Biochemist: How does the starting minibinder sit on its target, a bacterial type II toxin-antitoxin system RelE/ParE family toxin?

Target: MKLVIAEPAARDLAAIVDYVALDDPVAAERVFRGIVQAAERLTDFPALGHPGRHPETRELNLAGLPYLIVYQVGAGAVTILAVFHTSRDLVRALRDRMQKGS

Starting binder: QEYSSEERAEIFAEPLVKALSEKYGLVDPEEIIKKDPSARLLYRLAREEMEKAEKKGIDIELIQ

Structural biologist: Every structure and outcome here is computed, with no binder made or assayed. The binder's third helix lies across target V17, F32 and R33, and its first helix reaches target A10 and L13. Binder residues 59 to 63 pair with the target's first strand through backbone hydrogen bonds.

Biochemist: Each round is compared with the parent, the best binder so far. What do the replacements V27G+R40E+D59E do?

Structural biologist: V27 and R40 have no stable contacts, while D59 touches target K2 and L3. The design ranks worse. It cannot be placed reliably, so the cause is unclear.

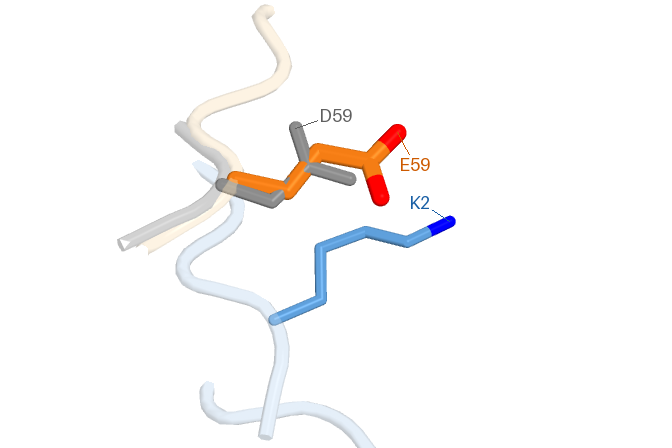
D59E near target K2, with the old side chain gray, the new orange and the target's residues blue. Each close-up shows one of several predicted models, with close polar atoms joined by dashes; the text follows the consensus of the predictions, so the two can differ.

Biochemist: And E14M+K23R+L62I?

Structural biologist: Only L62 has a steady partner, target I5. This ranks better and becomes the parent. R23 forms a salt bridge with target D18, I62 meets target A10, and M14 stays free. Either new contact could help.

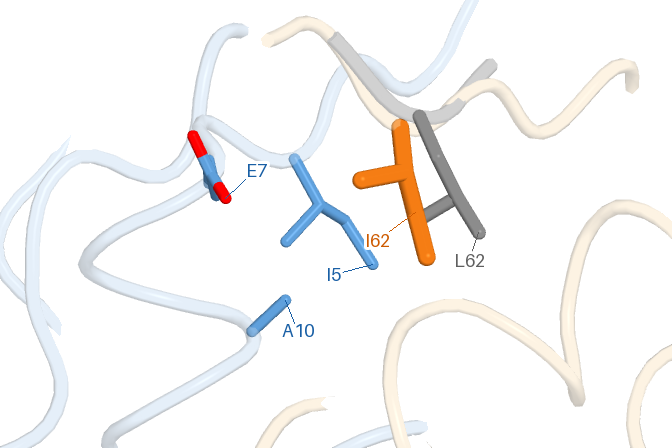
L62I beside target I5, E7 and A10.

Biochemist: What about R23K+Y24R?

Structural biologist: R23 pairs with target D18, while Y24 has no lasting contact. The predicted gain is large, and both replacements carry forward. K23 and R24 each bridge to D18, and binder D36 no longer sits near that like charge. More positive surroundings probably suit this aspartate.

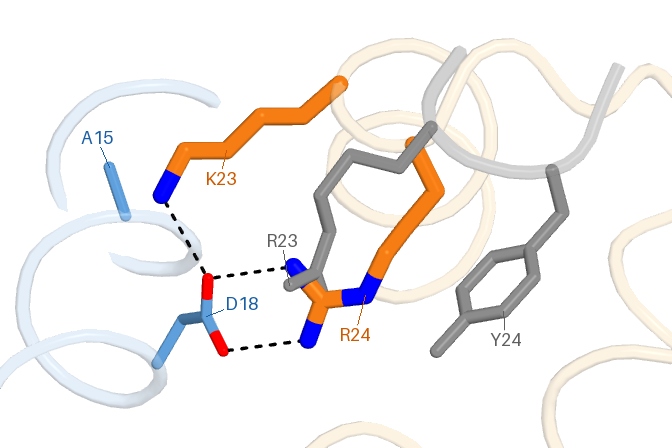
R23K+Y24R near target A15 and D18, with the old binder overlaid on the new pose.

Biochemist: How does R24Y+L26N+I60V fare?

Structural biologist: R24 bridges to target D18, L26 is free, and I60 rests against target L3 and E40. Computed binding goes down sharply. Y24 loses the bridge, binder D36 again approaches D18, and V60 keeps only L3. Both charge and packing may suffer.

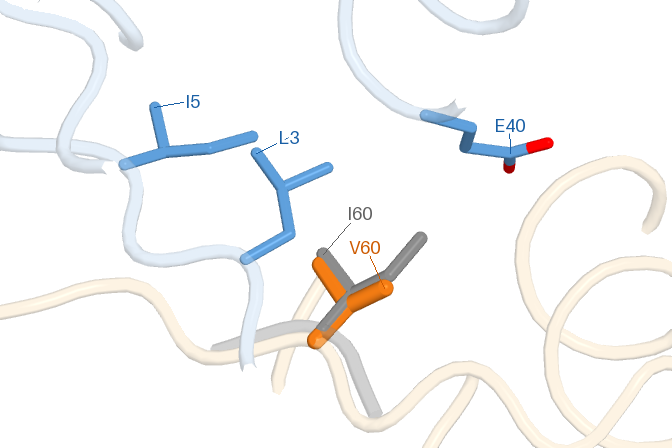
I60V with target L3, I5 and E40.

Biochemist: And S38D+R44K+E48P?

Structural biologist: S38 hydrogen-bonds to target D18, while R44 and E48 pair with target E29 and R33, respectively. The calculation strongly disfavors this set. No dependable pose emerges, though an acid beside D18 and a proline within a helix are plausible liabilities.

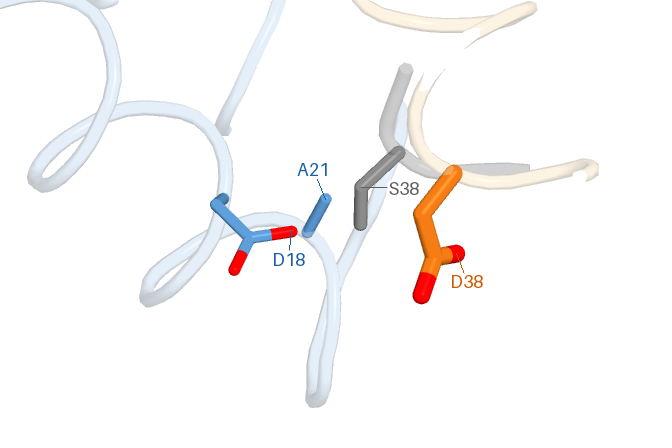
S38D near target D18 and A21.

Biochemist: What happens with L20S+E22D+L45A?

Structural biologist: L20 touches target D18, E22 bridges to target R11, and L45 covers target E29 and F32. It ranks far worse. S20 hydrogen-bonds to D18, but binder D22 and K23 make no bridges, and A45 retains only F32. Shorter side chains seem to surrender more than they gain.

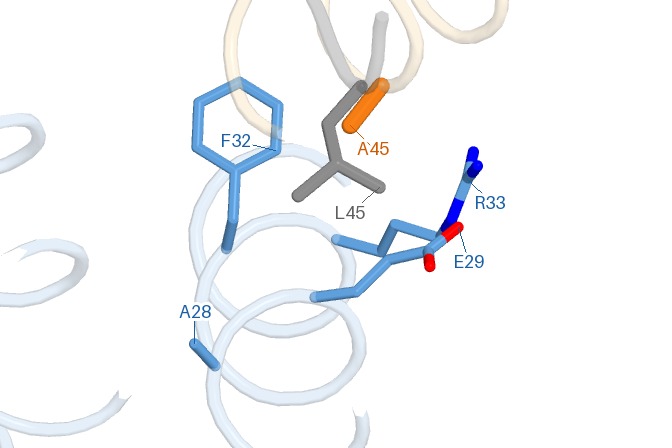
L45A among target A28, E29, F32 and R33.

Biochemist: And S38H+A46Y+E61I?

Structural biologist: S38 bonds to target D18, A46 grazes target F32, and E61 bridges to target K2. This comes out far behind in the prediction. H38 still bonds to D18, and Y46 gains little contact. I61 preserves strand pairing but loses the bridge, a possible cost alongside reduced packing elsewhere.

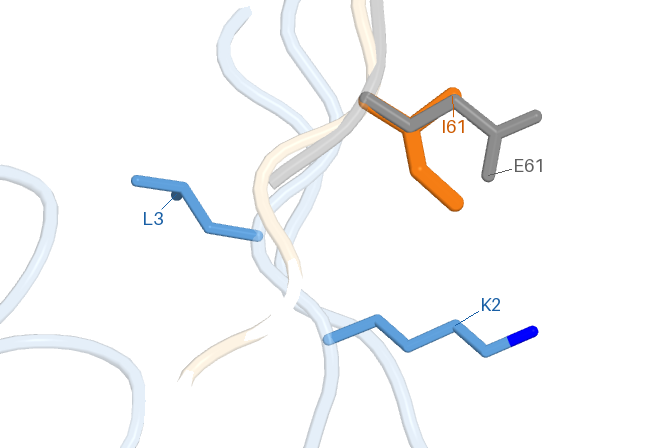
E61I beside target K2 and L3.

Biochemist: What does R24A+L45F do?

Structural biologist: R24 pairs with target D18, and L45 lies against target E29 and F32. There is a large predicted loss. F45 additionally reaches target V17 and A28, but the bridges from binder positions 24 and 44 vanish, which probably outweighs the extra packing.

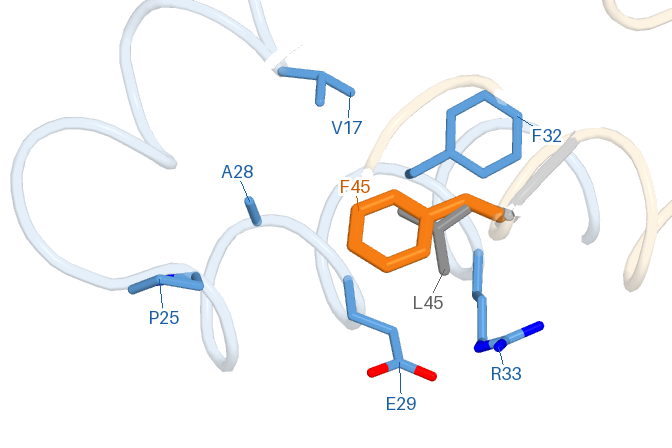
L45F among target V17, A28, E29 and F32.

Biochemist: How about K23G+R44K+A53L?

Structural biologist: K23 bridges to target D18 and R44 to target E29, while A53 brushes target E40. Computed binding drops steeply. K44 keeps its bridge and L53 settles against E40, but G23 loses D18. Glycine may also loosen the helix.

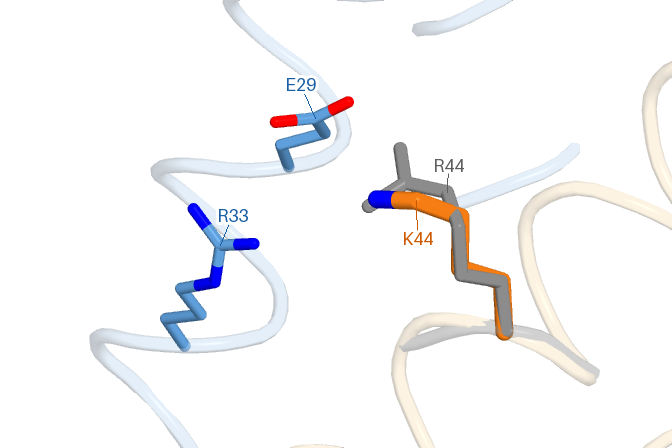
R44K near target E29 and R33.

Biochemist: And K23R+S38I+I63M?

Structural biologist: K23 and S38 both engage target D18, and I63 sits against target V4. The calculation favors this set, making it the parent. R23 keeps the bridge and adds packing against target A15 and D18. I38 trades D18 for target A21, while M63 preserves the strand contacts. Added nonpolar contact may explain the gain, though no replacement is isolated.

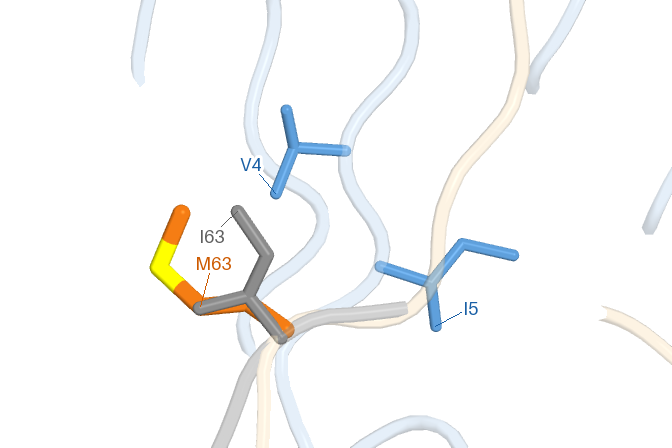
I63M beside target V4 and I5.

Biochemist: What comes of L16F+L20K+L41Y?

Structural biologist: L16 nestles among target A10, L13 and F32, L20 touches target D18, and L41 meets target P25. The result ranks far worse. Y41 adds hydrogen bonds to target P25 and E29, but binder F16, K20 and R23 all disengage. Perhaps phenylalanine is too bulky to let the first helix seat.

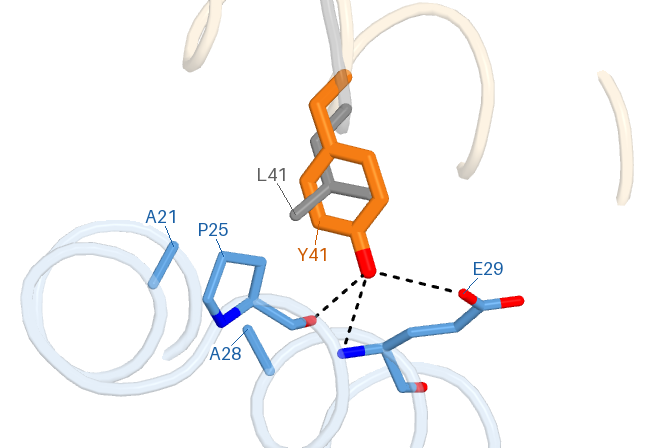
L41Y with target A21, P25, A28 and E29.

Biochemist: And E22Y+K56F?

Structural biologist: E22 pairs with target R11, and K56 with target E40. Computed binding goes down. Neither aromatic ring finds a steady partner, so two salt bridges apparently go uncompensated.

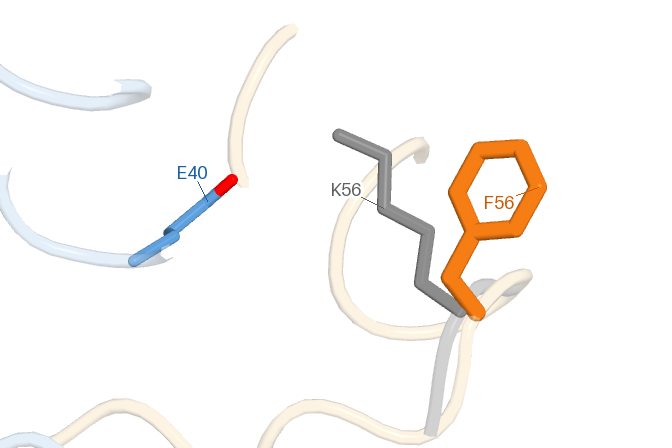
K56F near target E40.

Biochemist: What about E48Q+E49Y+Q64N?

Structural biologist: Both glutamates bridge to target R33, E49 also contacts target F32 and V36, and Q64 skims target E7. The ranking is about level, and the parent stays. Both bridges go, but Y49 keeps V36 and hydrogen-bonds to target E40, where E49 faced a like charge. These effects may cancel.

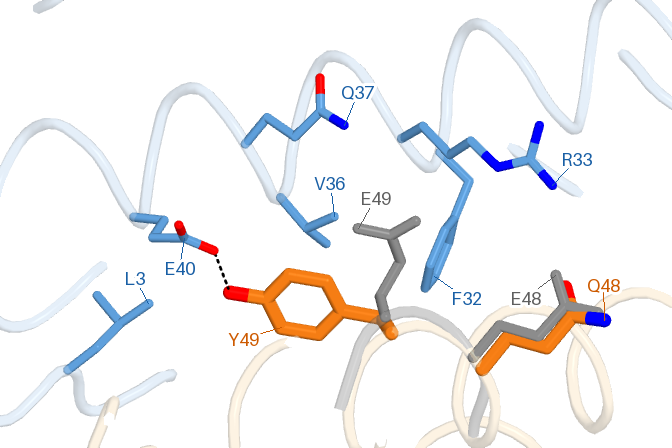
E48Q+E49Y near target F32, R33, V36 and E40.

Biochemist: How does L16T+R23L+I58L do?

Structural biologist: L16 contacts target A10, L13 and F32, R23 holds target A15 and D18, and I58 touches target E40. The predicted loss is large. T16 hardly reaches the target, and L23 meets target A14 and A15 without a bridge. L58 adds target T43, apparently too little compensation.

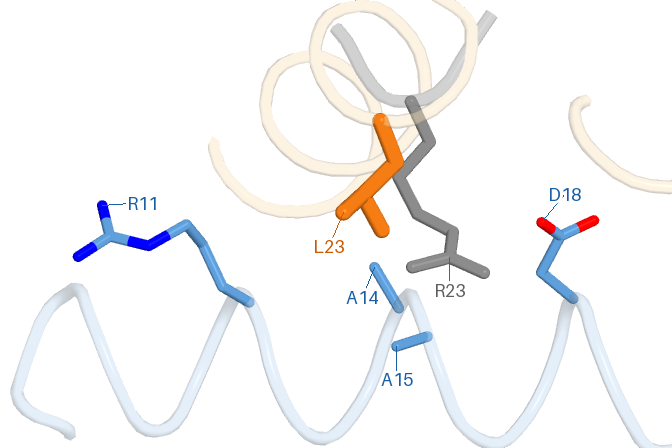
R23L among target R11, A14, A15 and D18.

Biochemist: And R23E+I60T?

Structural biologist: R23 bridges to target D18, while I60 lies against target L3 and E40. This falls far behind in the prediction. E23 loses contact, plausibly repelled by D18, and the smaller, more polar T60 retains only L3.

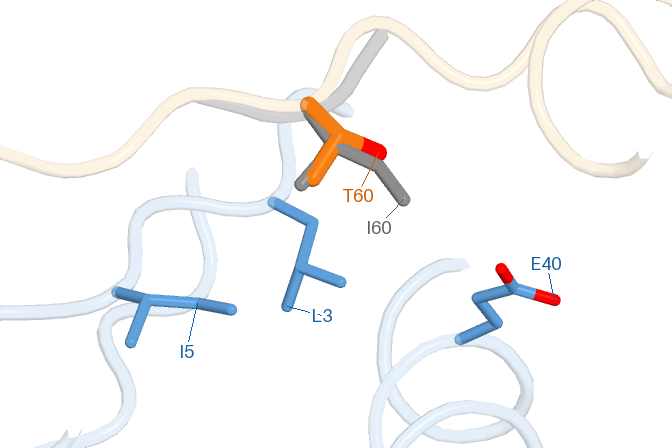
I60T with target L3, I5 and E40.

Biochemist: What does L41W+E61D give?

Structural biologist: L41 touches target P25, and E61 pairs with target K2. It is strongly disfavored by the calculation. D61 keeps the bridge and strand bonds. W41 shifts to target V17, A28 and E29, while binder R44 loses E29 and binder L42 loses target A14. Tryptophan may be crowding its neighbors.

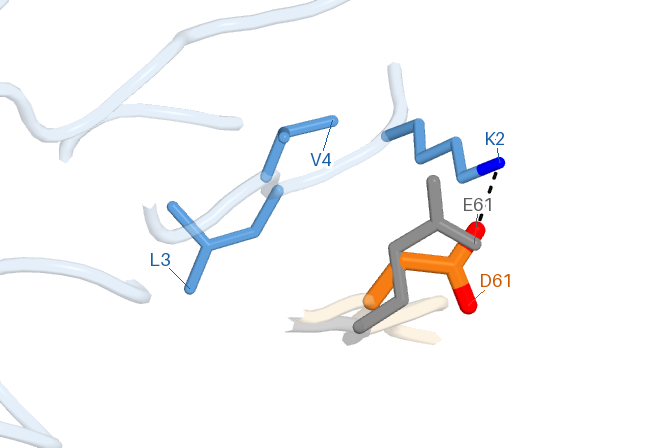
E61D beside target K2, L3 and V4.

Biochemist: Which design is best overall?

Structural biologist: The one from round ten, which ranks far better than the start and has a confidently predicted interface. It carries E14M+K23R+Y24R+S38I+L62I+I63M.

Final binder: QEYSSEERAEIFAMPLVKALSERRGLVDPEEIIKKDPIARLLYRLAREEMEKAEKKGIDIEIMQ

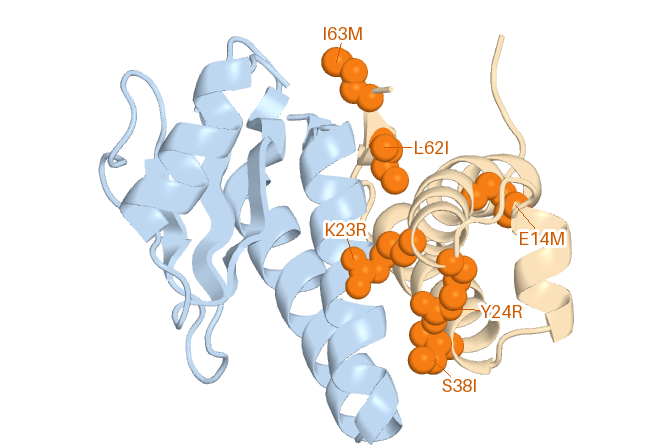
The final complex, with the target pale blue, the binder pale orange and side chains that differ from the start as orange spheres.

Biochemist: So what does this target want from a binder?

Structural biologist: Replacements always come in groups here, so individual preferences are inferred. The predictions favor positive side chains at binder positions 23 and 24 around target D18, with complementary charges at 22, 44, 56 and 61 facing target R11, E29, E40 and K2, respectively. They favor leucine-sized hydrophobes at binder positions 16, 41 and 45 over the target's helical face, and a paired strand with isoleucine at 60. Isoleucine fits at 38, and the bridges to target R33 appear exchangeable.

The calculation disfavors designs that remove positive charge near target D18 or add acid there, shrink binder residues 16, 45 or 60, put aromatic rings at 16, 41 or 45, or bring glycine or proline into the contacting helices.